# Shaping a nanobody against a DUF503 protein

The target is a DUF503 domain-containing protein from Bacillota.

Target sequence: MIVGTAKIYLYANWVHSLKEKRMVIKSIIGKAKHRFNISIAEIENQDYHQSIVIGIACVSNSTRMANTVIQNVIEFIEENTEAVVEKVETEIL

Starting nanobody, numbered sequentially along the chain: QVQLVESGGGLVQAEGSLRLSCLVSGDLFSNNPVGWYRQAPGKQREFVARIFSSGKIKYADSVRGRFTISKDNSKKTLYLQMGSLQPEDTAVYYCRLLSLTIYWGQGTQVTVSS

Computed backbone of the complex, before any changes:
Amino acid sequence: MIVGTAKIYLYANWVHSLKEKRMVIKSIIGKAKHRFNISIAEIENQDYHQSIVIGIACVSNSTRMANTVIQNVIEFIEENTEAVVEKVETEIL
Amino acid sequence: QVQLVESGGGLVQAEGSLRLSCLVSGDLFSNNPVGWYRQAPGKQREFVARIFSSGKIKYADSVRGRFTISKDNSKKTLYLQMGSLQPEDTAVYYCRLLSLTIYWGQGTQVTVSS
């Protein structure tokens, strides 16, 4: 069993409240869950307005397929938000 | 492994033009998203333009109509043609490649004087 994981670090420079942050995160997570068969959630920096850390996980029987799903999710997120992806950390479990 | 080297920055008068280049070593250039970002003094790095793996192009609103992103896969080079430059465009410009992680260049300074 292969588990592909990623931490995606985003910066949303226009966000000035936790309410605005929750709207951004809800939009990203909702669109990604609708498009991909993945687990996805905010995982760090919950108390910071502009710094967003999203975690994703997918189950696969192939490292190649897990990495492909991860890459597609990251690209989809960038296409569907104005927040800047500053860093990505990936790991195959 | 993957190195990104920007060039083409410099000093230019307002309303002038510059063309930035980014040479990407390695095999990741053709099939991965590439783009330009910038960081002005005292500000966070911001998005300028991006080419997705599909070939789709996106611009920040602040540069739309003035800047054109392009790439040449055979030369492994990403370009940014910057026109109608204003002092607010003054920043260090970074080239970026996305492939399961993010690769940044070292940056090239663009200074627009009035």
């Amino acid at each position: 069993m292969i588990v592909g994981t990623a931490k995606i670090y985003l910066y949303a420079n226009w966000v000035h409240s936790l309410k605005e942050k929750r709207m951004v995160i809800k939009s990203i997570i909702g669109k990604a869950k609708h498009r991909f068969n993945i687990s996805i959630a905010e995982i760090e920096n919950q108390d910071y307005h502009q710094s967003i850390v999203i975690g994703i996980a997918c189950v696969s029987n192939s490292t190649r397929m897990a990495n492909t799903v991860i890459q597609n999710v990251i690209e989809f997120i960038e296409e569907n938000t104005e927040a800047v992806v500053e860093k990505v950390e990936t790991e195959i479990l | 492994q993957v190195q990104l080297v920007e060039s083409g920055g410099g000093l230019v008068q307002a309303e002038g033009s510059l063309r930035l280049s980014c040479l990407v070593s390695g095999d990741l250039f053709s099939n991965n998203p590439v783009g330009w970002y910038r960081q002005a003094p005292g500000k966070q790095r911001e998005f300028v333009a991006r080419i997705f793996s599909s070939g789709k192009i996106k611009y920040a609103d602040s540069v739309r109509g003035r800047f054109t992103i392009s790439k040449d896969n055979s030369k492994k080079t990403l370009y940014l043609q910057m026109g109608s430059l204003q002092p607010e465009d003054t920043a260090v410009y970074y080239c970026r490649l996305l492939s399961l992680t993010i690769y940044w260049g070292q940056g090239t300074q663009v200074t627009v004087s009035s």

Every structure and binding outcome here is a computational prediction, and none comes from an assay.

## Round 1: N32Y/P33N/T101R

N32Y/P33N/T101R is predicted to strengthen binding, and it becomes the incumbent. In CDR1, Tyr32 rests against target Gln71, which asparagine only grazed. Asn33 keeps proline's contact with target Glu75 and adds hydrogen bonds to that residue's backbone and to Glu78. In CDR3, Arg101 gives up threonine's bond to the target's Val88 backbone. No single substitution can claim the gain.

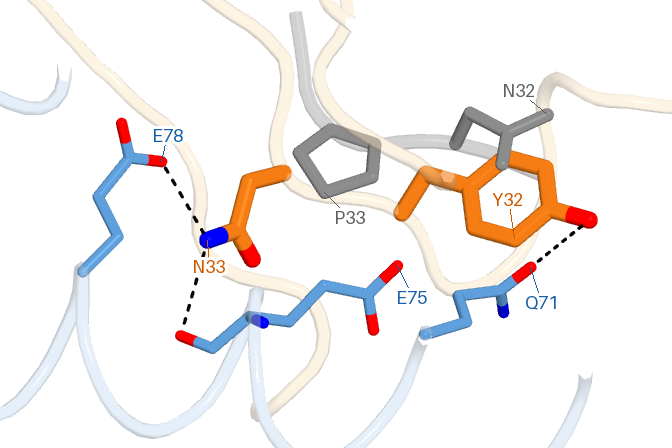
P33N and N32Y beside target Gln71, Glu75 and Glu78, with old side chains gray, new ones orange and target residues blue. In every panel, a dashed line is a polar contact in that particular model; some don't hold up in repeat predictions, and the text doesn't count them.

## Round 2: S54T/R96K/L98A

Relative to the incumbent, S54T/R96K/L98A is predicted to bind far worse, with no reliable placement on the target. Ser54 had hydrogen-bonded to target Glu79, while Arg96 reached both Glu78 and the Val85 backbone. Lysine may struggle to do both jobs, and alanine probably cannot replace Leu98 against target Ile74 and Glu78.

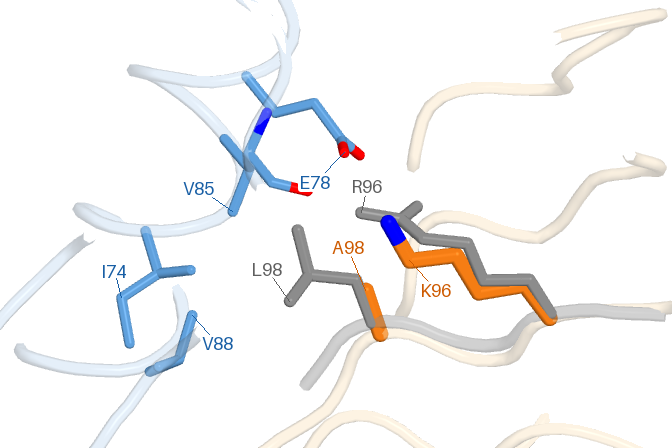
L98A and R96K laid onto the earlier pose, with target Ile74, Glu78, Val85 and Val88.

## Round 3: L100F

With L100F, the modelled interaction is undermined. Leu100 in CDR3 nestles among target Asn67, Ile70, Gln71 and Thr90. Phenylalanine loses the Ile70 contact and the backbone hydrogen bond to Thr90, suggesting that a flat ring fits less well than a branched chain.

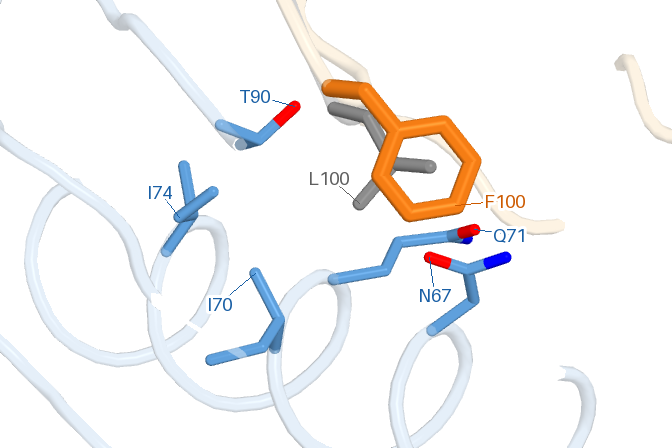
L100F among target Asn67, Ile70, Gln71, Ile74 and Thr90.

## Round 4: F52Y

F52Y strengthens predicted binding and is carried forward. Both rings lie against target Glu78 and Glu79, and binder Lys56 loses a salt bridge to Glu79. The contacts do not explain the gain, though a hydroxyl may suit these polar CDR2 surroundings.

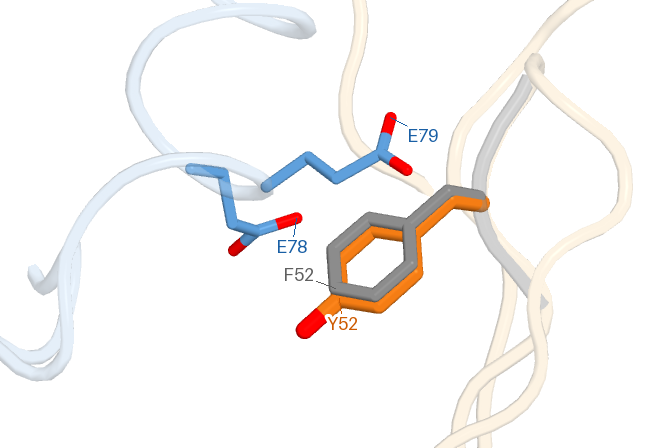
F52Y beside target Glu78 and Glu79.

## Round 5: S53D

Compared with the incumbent, S53D is expected to bind far worse. Ser53 in CDR2 hydrogen-bonds to target Glu75, but aspartate bonds to target Thr68 instead, plausibly repelled by the glutamate. Binder Arg96 and Ile102 also lose their hold on target Val85.

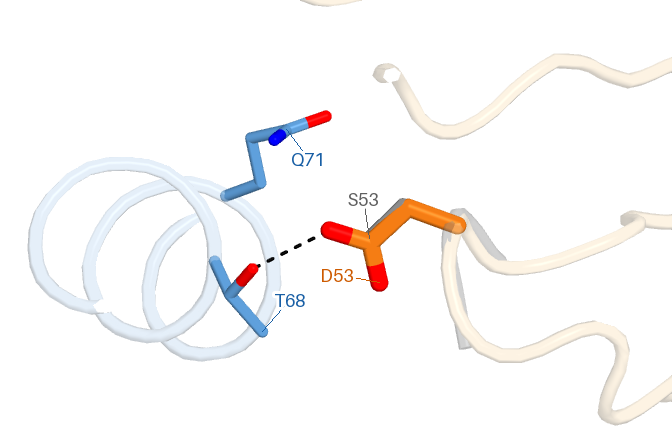
S53D near target Thr68 and Gln71, with the old binder laid onto the new pose.

## Round 6: R96W/L98H/R101M

R96W/L98H/R101M severely undermines the predicted interaction, leaving no dependable pose. Tryptophan cannot reproduce Arg96's salt bridge to target Glu78, and histidine puts a polar ring where Leu98 met target Ile74. These seem likelier causes than replacing Arg101, which only brushed target Val88.

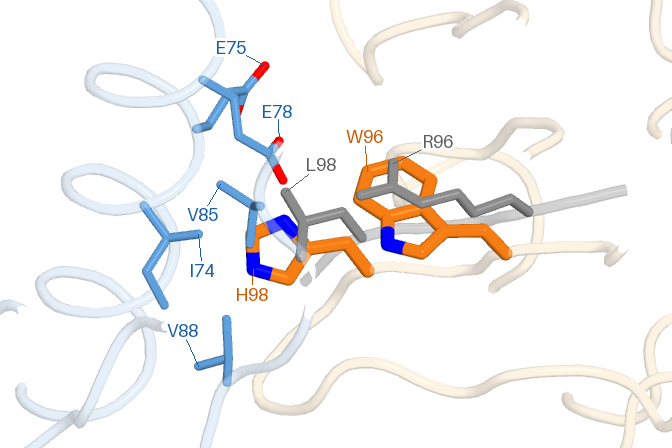
L98H and R96W with target Ile74, Glu75, Glu78, Val85 and Val88.

## Round 7: N33R

N33R greatly weakens predicted binding. Arginine forms salt bridges with target Glu78 and Glu79, but Asn33's hydrogen bonds disappear. Binder Tyr52 and Leu98 also lose Glu78, and Ser54 loses Glu79. The long side chain may disrupt its neighbors more than its charge helps.

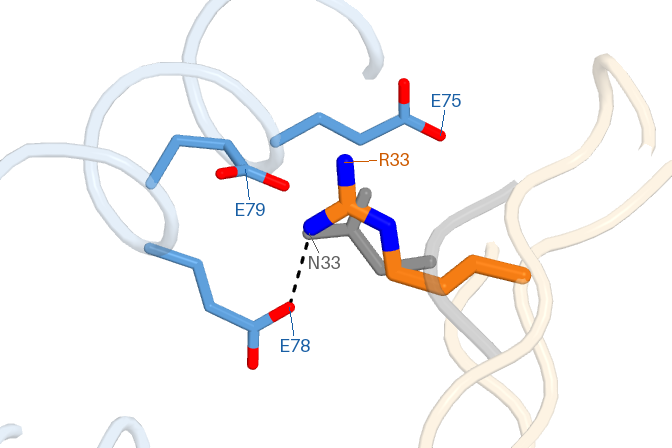
N33R beside target Glu75, Glu78 and Glu79.

## Round 8: R96G/L98V/S99G

Against the incumbent, R96G/L98V/S99G is computed to bind far worse. Gly96 keeps neither of arginine's links to target Glu78 and Val85. The nanobody shifts: Val98 leaves target Ile74 for Gln71 and Val88, and Gly99 trades target Gln71 for a backbone bond to Thr90. Trimming CDR3 seems to remove what holds it in place.

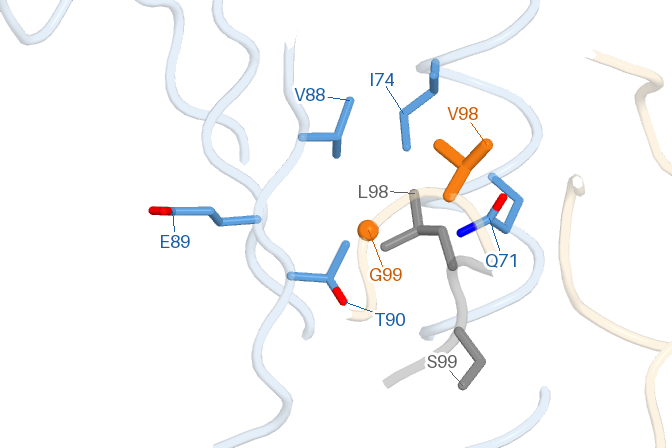
L98V and S99G near target Gln71, Ile74, Val88 and Thr90, with the old binder laid onto the new pose.

## Round 9: S99H

Under S99H, the predicted interaction is essentially undisturbed, and the incumbent stays. Histidine leans on target Gln71 just as serine did. Binder Leu98 and Leu100 gain backbone bonds to Gln71, while Asn33 loses its bond to the target's Glu75 backbone, perhaps an even exchange.

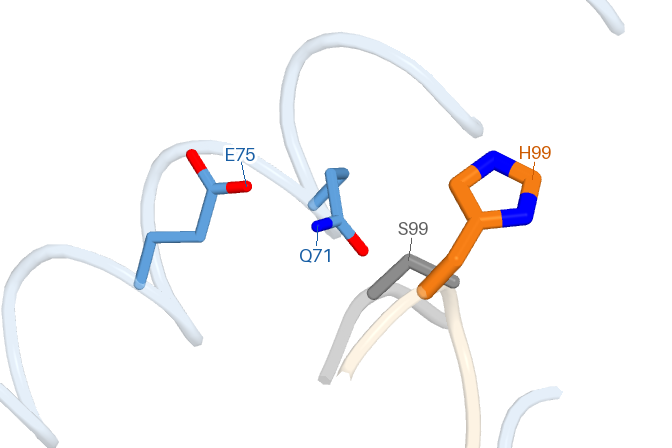
S99H near target Gln71 and Glu75.

## Round 10: Y32N/N33P/S99A

Y32N/N33P/S99A leaves predicted binding about unchanged and is not kept. Asn32 and Ala99 only skim target Gln71, and Pro33 touches target Glu75 without asparagine's hydrogen bonds. New links from binder Ser53 to Glu75 and from Lys56 to target Glu79 may compensate. The round 1 changes in CDR1 look dispensable in this setting.

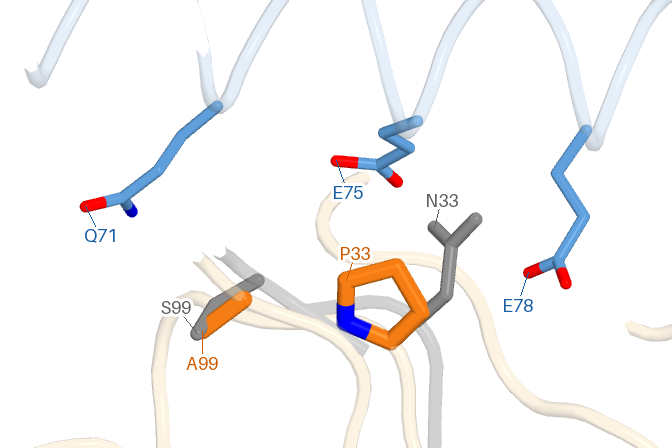
N33P and S99A with target Gln71, Glu75 and Glu78.

## Round 11: N33D

Relative to the incumbent, N33D is predicted to bind far worse. Aspartate is about the size of asparagine, but it loses the hydrogen bonds and brings a negative charge close to target Glu75 and Glu78. Repulsion is the likely cause.

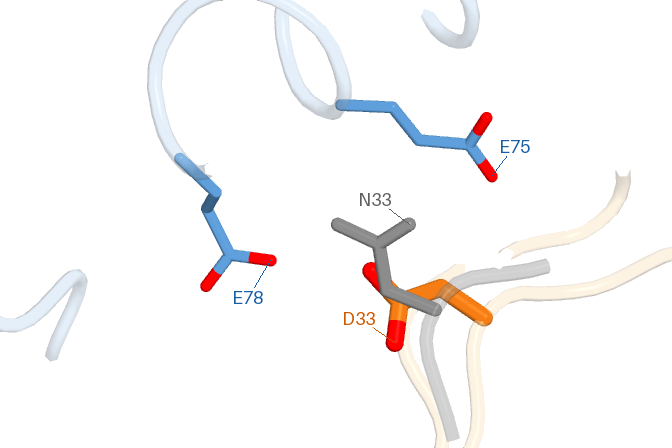
N33D beside target Glu75 and Glu78.

## Round 12: Y52N

Y52N undermines the modelled interaction. Tyrosine covered target Glu78 and Glu79, whereas the smaller asparagine touches Glu75 instead. Alongside round 4, this suggests that the ring matters and polarity alone is not enough.

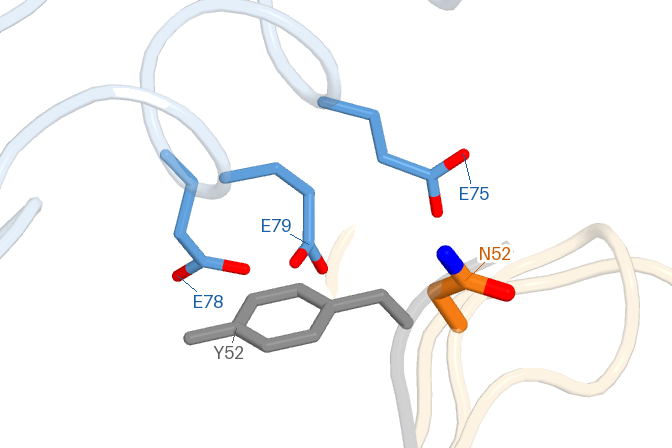
Y52N with target Glu75, Glu78 and Glu79.

## Round 13: F29H/L100H/I102Y

F29H/L100H/I102Y sharply weakens predicted binding, and no convincing pose emerges. Phe29 had no stable contact, but Leu100 sat against target Ile70 and its neighbors, and Ile102 lay along target Val85 and Glu86. Polar rings may fit these CDR3 sites poorly, though the effects cannot be separated.

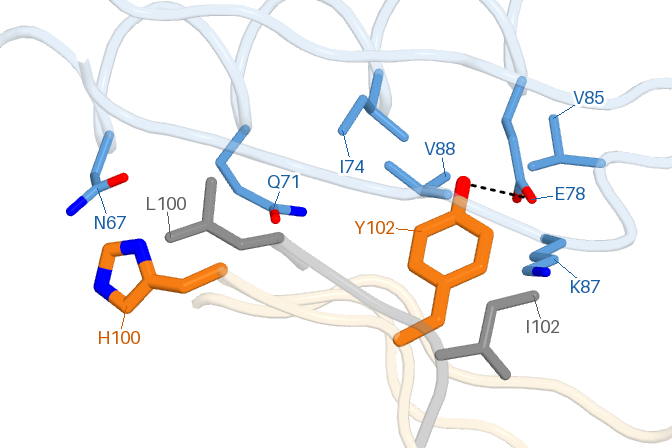
L100H and I102Y with target Asn67, Gln71, Ile74, Val85 and Lys87.

## Round 14: S54Y/K58R/R101G

Next to the incumbent, S54Y/K58R/R101G is expected to bind far worse. The nanobody docks differently: Tyr54 meets target Thr68 in place of serine's bond to Glu79, and the salt bridge from binder position 58 moves from target Glu82 to Glu79. Position 101 still only grazes target Val88. Added bulk in CDR2 may force the rearrangement.

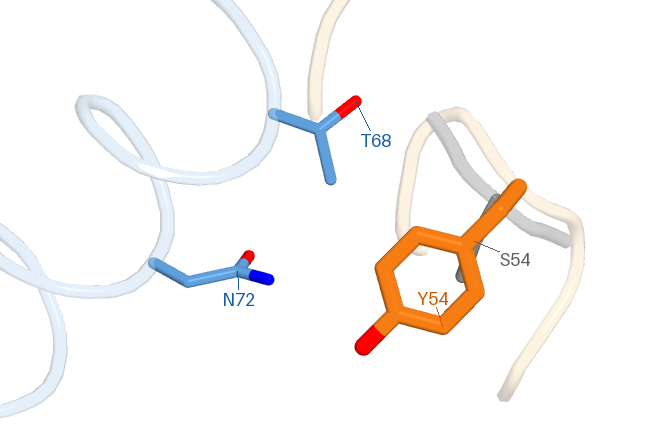
S54Y near target Thr68 and Asn72, with the old binder laid onto the new pose.

## Round 15: Y52F/S99V/L100V

With Y52F/S99V/L100V, the predicted interaction is badly undermined and has no trustworthy pose. Phe52 undoes round 4, Val99 adds branching beside target Gln71, and Val100 may be too short for leucine's site by target Ile70 and Thr90. Phe52 docked well earlier, so suspicion falls on the valines.

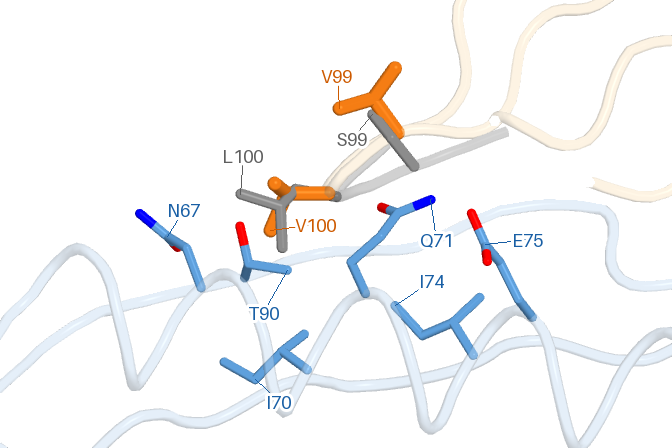
L100V and S99V with target Asn67, Ile70, Gln71 and Thr90.

## Round 16: V34A

V34A is predicted to strengthen binding and becomes the incumbent. Neither residue makes lasting contact with the target. However, binder Ser30 and Asn31 gain hydrogen bonds to target Gln71 as Tyr32 lets go of it, and Leu98 reaches target Val85. The smaller side chain may let CDR1 settle differently.

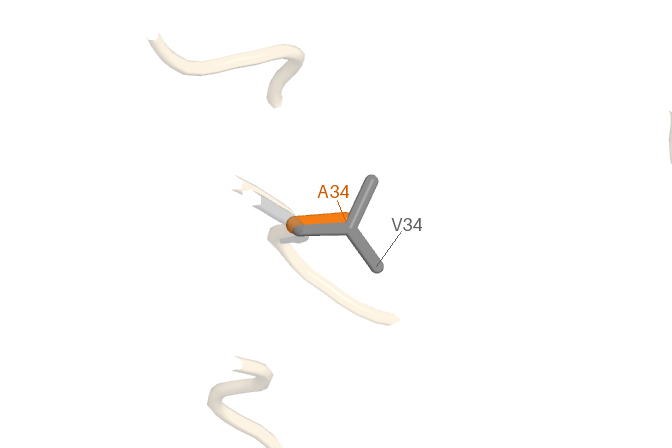
V34A, with no target residue close enough to draw.

## Round 17: N31T/N33P/Y52F

Relative to the incumbent, N31T/N33P/Y52F is computed to bind far worse. Thr31 loses the backbone bond to target Gln71, and Ser30's bond goes too. Pro33 drops the hydrogen bonds to target Glu75 and Glu78, while Phe52 keeps tyrosine's contacts. Proline was tolerated in round 10, so the damage may depend on the combination.

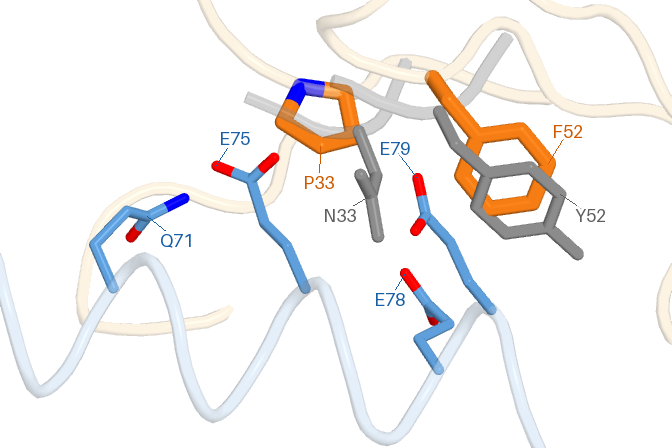
N33P and Y52F with target Gln71, Glu75, Glu78 and Glu79.

## The final design

The best design comes from round 16 and carries N32Y/P33N/V34A/F52Y/T101R. It is predicted to bind far better than the start, with a confidently modelled interface.

Final sequence: QVQLVESGGGLVQAEGSLRLSCLVSGDLFSNYNAGWYRQAPGKQREFVARIYSSGKIKYADSVRGRFTISKDNSKKTLYLQMGSLQPEDTAVYYCRLLSLRIYWGQGTQVTVSS

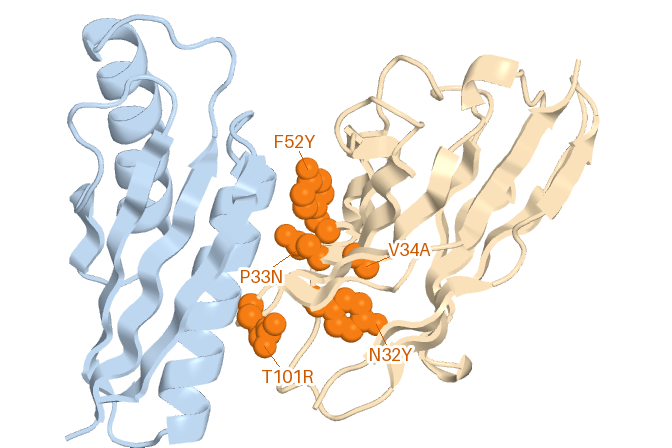
The final complex, with the target pale blue, the binder pale orange and side chains that differ from the start as orange spheres.

## What this target wants

Around the target's acidic Glu75, Glu78 and Glu79, the predictions favor small, neutral hydrogen bonders at binder positions 33, 53 and 54, plus a ring at 52, preferably tyrosine. Binder Arg50 and Arg96 pair with Glu78, and Lys58 with target Glu82. Aspartate at 33 or 53 is best avoided, as is arginine at 33 despite its complementary charge.

Across the target's helix and neighboring strand, the predictions favor branched aliphatic residues in CDR3: Leu98 on Ile74 and Val85, Leu100 by Ile70 and Thr90, and Ile102 along Val85 to Lys87. Every variant that replaces these or Arg96 fares worse, though only L100F isolates a position. Binder position 99 looks more forgiving, accepting histidine. Finally, alanine is favored at binder position 34, away from the interface, apparently helping CDR1 hydrogen-bond to target Gln71.